Interviewer: The target is a bacterial protein of CAZy family GH39, possibly just one domain of it: MAAHVYLSPYYFSKLFKKYQGIGFNAWVNHQRMVSAKELLCHSDWSIASIARNLGFSQTSYFCKVFRQAYQVTPQAYRQQINARSQTEPF

The starting minibinder is: MSEEEEEGEEAAAAAAIVLALMLARLRMIENMIEFARREIADSRRSGDERSYRQNVYLYRRLARRRRRLLRRIREFLAAVAEASQ

Predicted starting complex, target first:
């Protein structure tokens, strides 16, 4: 009875995609990219440390996924944010 | 199997999916909090005041988000428990 209540991995994947519109792994990577922007904006953590904290074993792969999502590298994104804050009127 | 039992199983499956989403987000937040805590300690030891302030700010943001998410999880579980009566 109790075992029949849990979801098989296959059934979970199908239901997740049905309700979220994307697969679970893709959803996780999207959340990682959102968190990456926050860390690039609000911390001085190295790109490698950000990648590792978000679950990427290879920093180069993190940078590839980030660039695919946002059309800029993590380094360039951080540089753009820092430049804007230095030019803040008042 | 009755219509009520089948609907109960579908509702449990949907709830499991929603819970999995919340727990995945919670784990990400907790990983960031732990690293921010280490960076606060490191920057205090090195006297790097800019890094210290940035990481304290980040830590506070993450702690507020964790607290709100935990409340949403508790509310969700309570709602699921009520619906199962």
């Amino acid at each position: 009875m109790a075992a029949h209540v849990y979801l098989s991995p296959y059934y979970f994947s199908k239901l997740f995609k049905k309700y979220q519109g994307i697969g679970f792994n893709a959803w996780v990577n999207h959340q990682r990219m959102v968190s990456a922007k926050e860390l690039l904006c609000h911390s001085d953590w190295s790109i490698a440390s950000i990648a590792r904290n978000l679950g990427f074993s290879q920093t180069s792969y993190f940078c590839k996924v980030f660039r695919q999502a946002y059309q800029v590298t993590p380094q360039a994104y951080r540089q753009q944010i820092n430049a804007r804050s230095q030019t803040e009127p008042f | 199997m009755s219509e009520e039992e089948e609907e109960g199983e579908e509702a449990a499956a949907a709830a499991a999916i929603v819970l999995a989403l919340m727990l995945a987000r919670l784990r990400m937040i907790e990983n960031m909090i732990e690293f921010a805590r280490r960076e606060i300690a490191d920057s205090r030891r090195s006297g790097d005041e800019r890094s210290y302030r940035q990481n304290v700010y980040l830590y506070r943001r993450l702690a507020r988000r964790r607290r709100r998410l935990l409340r949403r999880i508790r509310e969700f579980l309570a709602a699921v428990a009520e619906a199962s009566q």

Designer: All the structures and binding effects we discuss are computed predictions, not measurements.

Interviewer: Round one puts arginine in place of the binder's Gln54, which grazes target His42, Ser43 and Asp44 from the second helix. What happens?

Designer: It scores level with the starting design, which remains our template until something outscores it. The arginine forms a salt bridge with target Asp44 and a hydrogen bond to the target's Cys41 backbone. Binder Ser51 and Asn55 lose their bonds to Asp44, so gains and losses may cancel.

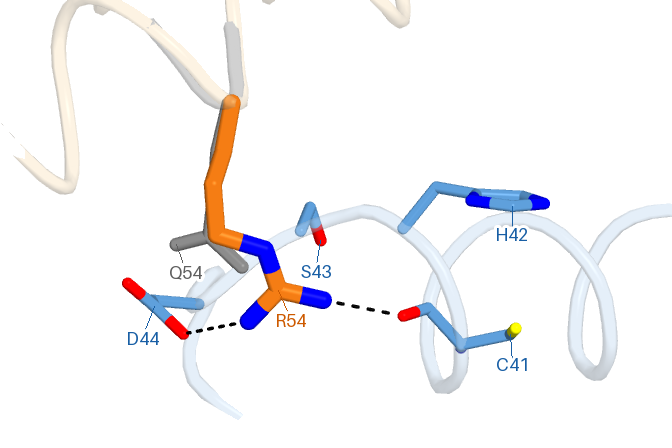
Arginine in place of Gln54 near target Cys41, His42, Ser43 and Asp44, with the old side chain gray, the new one orange and target residues blue. Dashes in these pictures mark polar contacts in a single prediction; the description keeps to bonds found in a majority of the models.

Interviewer: Next come valine in place of Leu21, glutamine in place of Glu39 and proline in place of Arg65. On the target, Leu21 touches Phe16, Gln20 and Trp27, Glu39 lies against Trp45 near the like-charged Asp44, and Arg65 pairs with Glu38.

Designer: The score hardly moves. Valine keeps target Phe16 and Trp27, glutamine removes the charge repulsion, and proline gives up the salt bridge. These effects may offset one another.

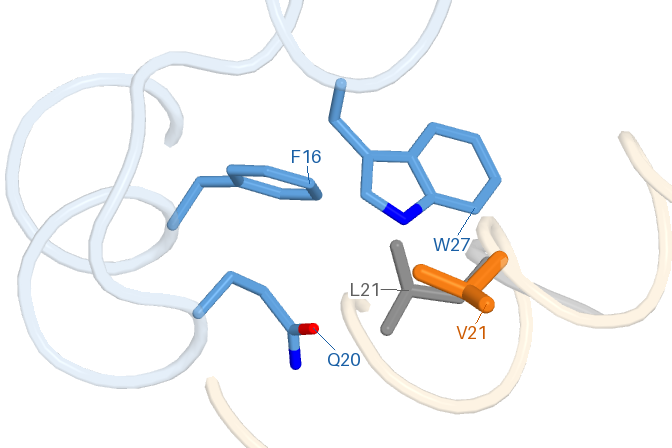
Valine in place of Leu21, with target Phe16, Gln20 and Trp27.

Interviewer: And tryptophan in place of Met32, which rests on target Ser35 and Leu39 from the first helix?

Designer: That scores far below the template, with no reliable binding position predicted. A bulky, rigid ring probably cannot fit where flexible methionine does.

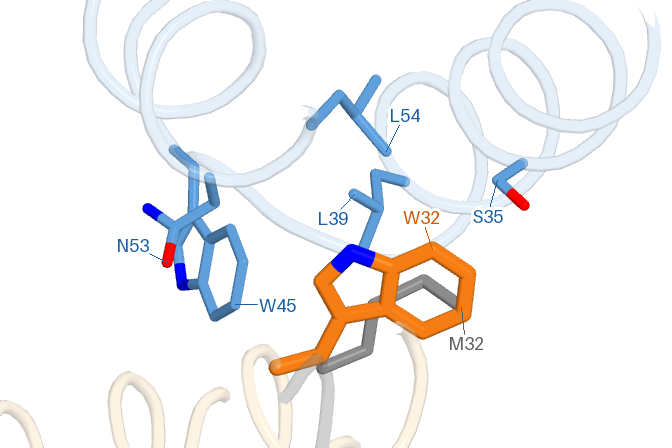
Tryptophan in place of Met32, near target Ser35, Leu39 and Trp45.

Interviewer: Binder Arg61 pairs with target Glu38 and leans on His42. What about isoleucine in place of Arg61?

Designer: It falls far below the template. Isoleucine still touches His42 but cannot make the salt bridge, which suggests that this charge pair matters.

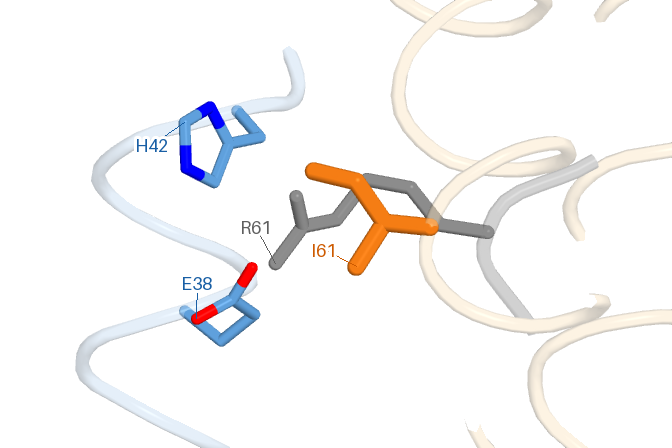
Isoleucine in place of Arg61, with target Glu38 and His42.

Interviewer: How does methionine fare in place of Arg25, which lies against target Trp27?

Designer: Below the template. Methionine touches target Trp27 and Gln31, but binder Ala24 loses Trp27 and binder Asn31 loses its bond to target Asn53. Arginine may suit the aromatic ring better or hold the helix in a better position.

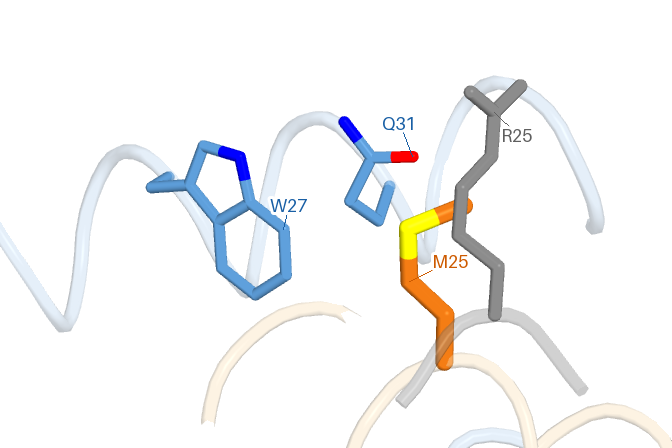
Methionine in place of Arg25, with target Trp27 and Gln31.

Interviewer: Now tyrosine in place of Phe35, lysine in place of Ser51 and lysine in place of Arg61. Phe35 sits on target Trp45 and Ser49, Ser51 hydrogen-bonds to target Asp44, and Arg61 pairs with target Glu38.

Designer: Together they score far below the template. Tyrosine adds a hydrogen bond to Ser49 and Lys61 keeps the salt bridge, but the binder's hydrogen bonds to Asp44 vanish. That loss may contribute, though no single mutation can be blamed.

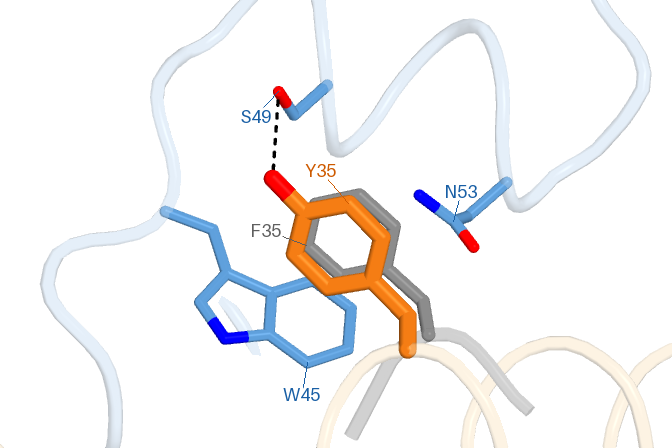
Tyrosine in place of Phe35, with target Trp45, Ser49 and Asn53.

Interviewer: What about aspartate in place of Gln54, at the fringe of target His42, Ser43 and Asp44?

Designer: The template scores above it. Aspartate only brushes His42, and its negative charge is probably unwelcome near Asp44.

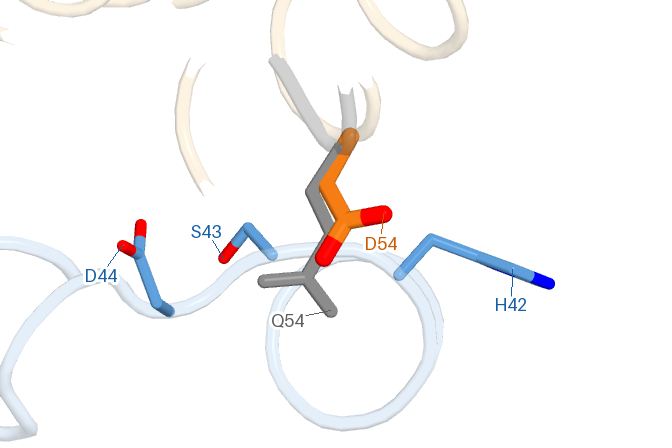
Aspartate in place of Gln54, with target His42, Ser43 and Asp44.

Interviewer: This round has valine in place of Ile17, glutamate in place of Leu58 and lysine in place of Arg61. On the target, Ile17 contacts Phe12, Leu15 and Phe16, Leu58 contacts Leu39 and Trp45, and Arg61 contacts Glu38 and His42.

Designer: The result is far below the template, and its placement is uncertain. Burying glutamate against hydrophobic residues is a plausible cause, but the mutations are not separated.

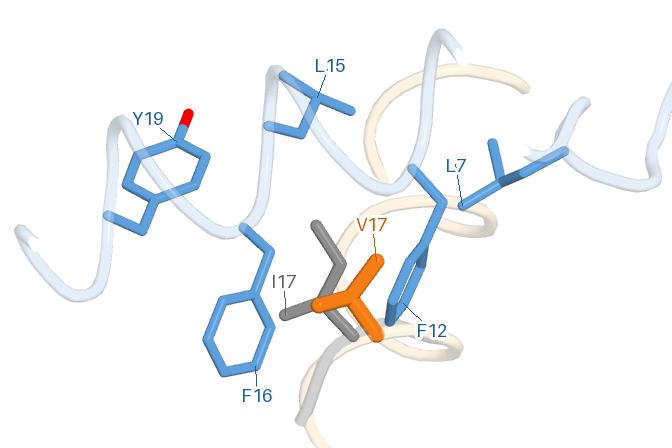
Valine in place of Ile17, overlaid on the template's pose near target Phe12, Leu15 and Phe16.

Interviewer: Then arginine in place of Met32, tyrosine in place of Phe35 and asparagine in place of Arg65? The originals meet target Ser35 and Leu39, Trp45 and Ser49, and Glu38, respectively.

Designer: This also scores far below the template, without a trustworthy complex. A charge beside target Leu39 could be costly, though the other mutations may share responsibility.

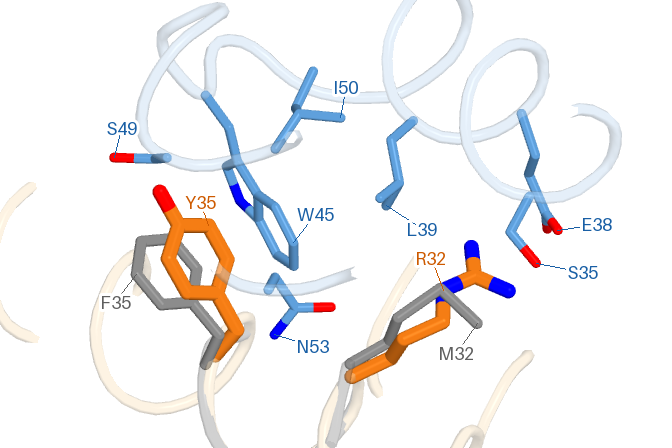
Arginine in place of Met32 and tyrosine in place of Phe35, overlaid on the template's pose near target Ser35, Leu39, Trp45 and Ser49.

Interviewer: What does isoleucine do in place of Ala24, which touches target Trp27?

Designer: It scores above the template and is carried forward. Isoleucine reaches target Phe24 as well as Trp27, probably filling hydrophobic space that alanine leaves empty.

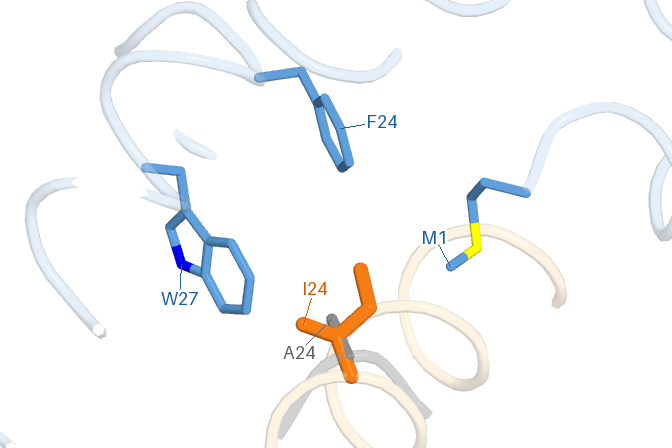
Isoleucine in place of Ala24, with target Phe24 and Trp27.

Interviewer: And leucine in place of Ala14, which sits against target Tyr19?

Designer: That scores about even with the new template, so alanine stays. Leucine adds contact with target Leu15, but extra packing here brings no clear predicted benefit.

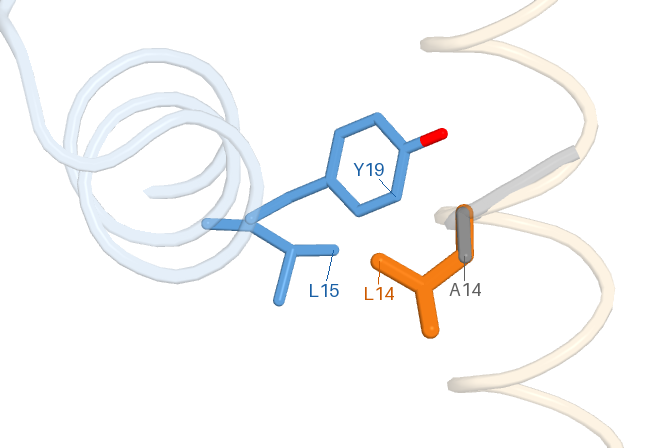
Leucine in place of Ala14, with target Leu15 and Tyr19.

Interviewer: Binder Ala36 only skims target Trp45. What about proline in place of Ala36?

Designer: The score drops far below the template's. Proline contacts Trp45, but binder Met28, Phe35 and Glu39 lose contacts with the target. It probably distorts the first helix, since it cannot donate a backbone hydrogen bond.

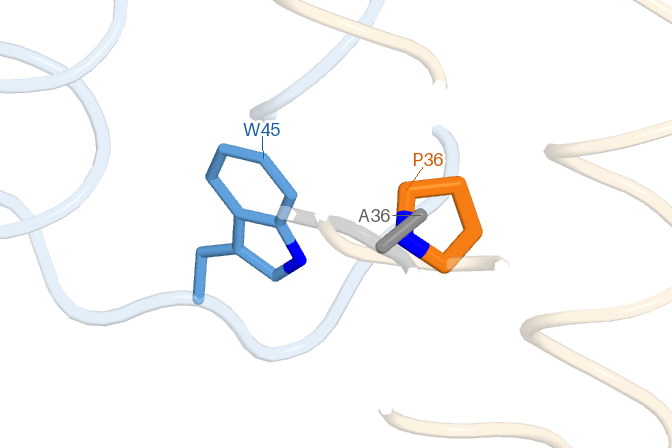
Proline in place of Ala36, with target Trp45.

Interviewer: Next are glutamate in place of Ala13, tryptophan in place of Phe35 and lysine in place of Arg65. On the target, Ala13 touches Leu7, Phe35 touches Trp45 and Ser49, and Arg65 pairs with Glu38.

Designer: The combination scores above the template and replaces it. Glutamate hydrogen-bonds to target Tyr11 and lies against Leu15 and Tyr19. Tryptophan keeps the old contacts and extends to target Arg52 and Asn53, while lysine scarcely reaches Glu38. The broader coverage may explain the gain, but no one mutation earns the credit.

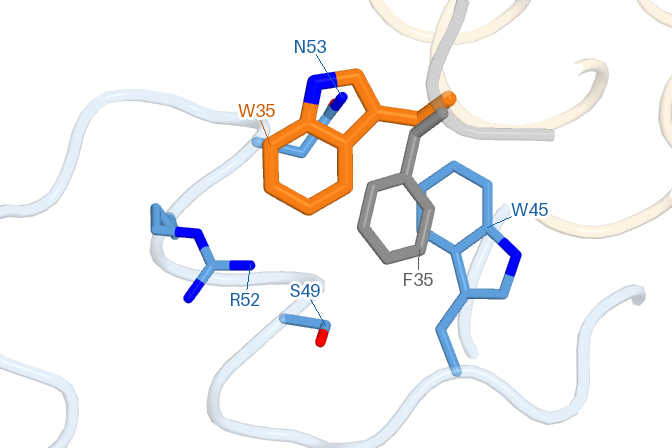
Tryptophan in place of Phe35, with target Trp45, Ser49, Arg52 and Asn53.

Interviewer: Now glutamate in place of Ile17, methionine in place of Leu21 and lysine in place of Arg61. Ile17 and Leu21 cover the target's patch around Phe16, and Arg61 meets target Glu38 and His42.

Designer: Far below the template. The binder shifts, Glu17 makes no lasting contact, and Met21 retains only target Trp27, although Lys61 keeps the salt bridge. Losing hydrophobic cover is the likely problem.

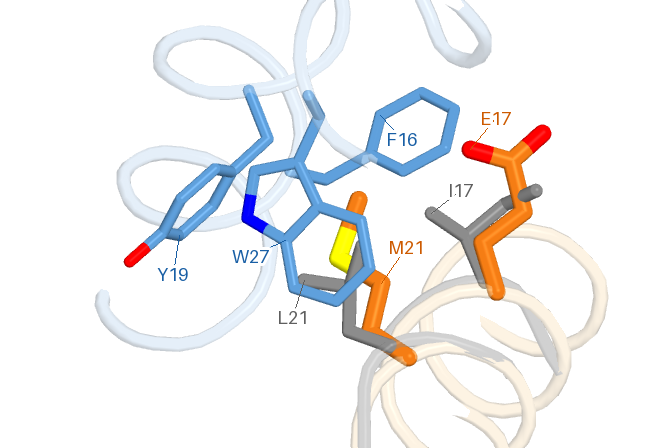
Glutamate in place of Ile17 and methionine in place of Leu21, with the old binder overlaid on the new pose near target Phe16, Tyr19 and Trp27.

Interviewer: What about lysine in place of Leu21, phenylalanine in place of Met32 and lysine in place of Arg61? The originals contact target Phe16, Gln20 and Trp27, then Ser35 and Leu39, then Glu38 and His42.

Designer: They land far below the template. Lys21 hydrogen-bonds to Gln20 and Phe32 adds target Asn53 and Leu54, but Lys61 makes no salt bridge. That loss, a charge among aromatic rings or crowding at position 32 could each contribute.

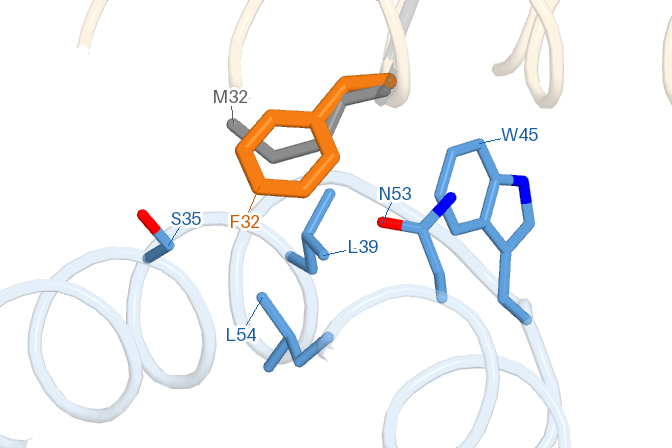
Phenylalanine in place of Met32, with target Ser35, Leu39, Asn53 and Leu54.

Interviewer: Then valine in place of Ala14, glycine in place of Asn31 and glutamate in place of Leu58? Ala14 touches target Tyr19, Asn31 hydrogen-bonds with target Asn53, and Leu58 rests on target Leu39 and Trp45.

Designer: The design scores far below the template, and no dependable arrangement emerges. Glycine may loosen the helix, and glutamate again faces a hydrophobic surface, but their effects cannot be told apart.

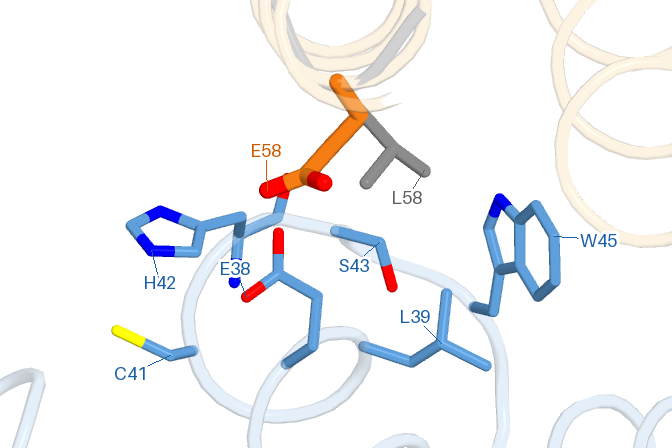
Glutamate in place of Leu58, overlaid on the template's pose near target Leu39, His42 and Trp45.

Interviewer: This round uses histidine in place of Asn31, leucine in place of Met32 and glycine in place of Gln54. On the target, Asn31 bonds with Asn53, Met32 touches Ser35 and Leu39, and Gln54 grazes His42 and Asp44.

Designer: It comes in below the template. Histidine still bonds to Asn53, leucine trades target Ser35 for Leu54, and glycine only skims His42. Binder Trp35 loses target Ser49 and Arg52, so the combination may unsettle its neighbors.

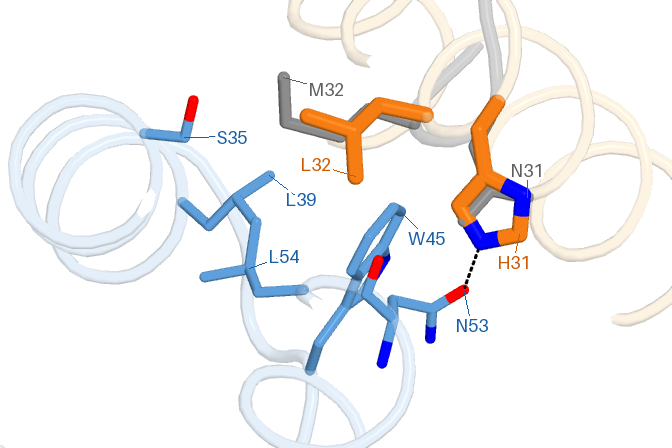
Leucine in place of Met32 and histidine in place of Asn31, near target Ser35, Leu39, Asn53 and Leu54.

Interviewer: How does arginine in place of Gln54 fare on this template, where the glutamine lightly touches target His42 and Asp44?

Designer: It scores level again and is not kept. Arginine pairs with Asp44 and bonds to the target backbone at Cys41 and Ser43, while binder Ser51 and Asn55 let go of Asp44. It looks like the same trade.

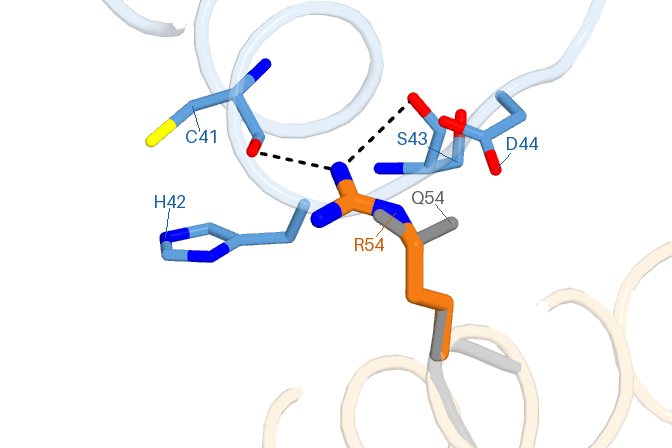
Arginine in place of Gln54, with target Cys41, His42, Ser43 and Asp44.

Interviewer: And methionine in place of Ile33, which has no stable contact with the target?

Designer: The score is essentially unchanged, so isoleucine stays. Methionine makes no stable contact either, which probably explains it.

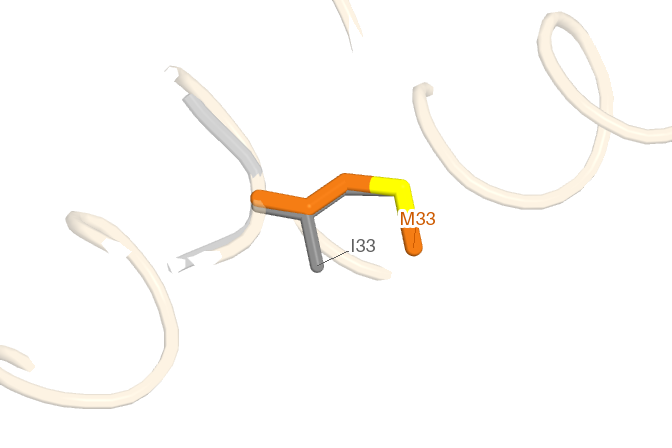
Methionine in place of Ile33, with no target residue close enough to show.

Interviewer: Which design is best overall?

Designer: The one carrying Glu13, Ile24, Trp35 and Lys65. It scores far above the start, with a confidently predicted interface. Its sequence is: MSEEEEEGEEAAEAAAIVLALMLIRLRMIENMIEWARREIADSRRSGDERSYRQNVYLYRRLARKRRRLLRRIREFLAAVAEASQ

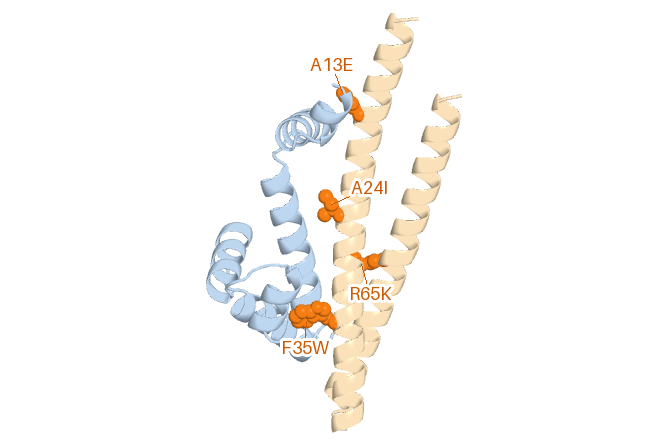
The final complex, with the target pale blue, the binder pale orange and side chains that differ from the start as orange spheres.

Interviewer: What does this target want from a binder?

Designer: The predictions favor hydrophobic side chains at binder positions 17, 21 and 24, covering the target's aromatic stretch from Phe12 to Trp27, with Arg25 beside Trp27. Isoleucine at 24 is the one gain traced to a single mutation. Farther along, they favor flexible Met32 and hydrophobic Leu58 against target Leu39, and an aromatic residue at 35 against target Trp45. Tryptophan there, and glutamate at 13 for target Tyr11, have support only as part of a combination.

For polar contacts, they favor binder Arg61 paired with target Glu38, Asn31 bonded to target Asn53, and Ser51 and Asn55 bonded to target Asp44. Binder positions 14, 33 and 65 appear more tolerant.

They disfavor tryptophan at 32, proline at 36, aspartate at 54 and isoleucine at 61. Charges at binder positions 17, 21, 32 and 58, and lysine at 61, also look risky, though these appear only alongside other mutations.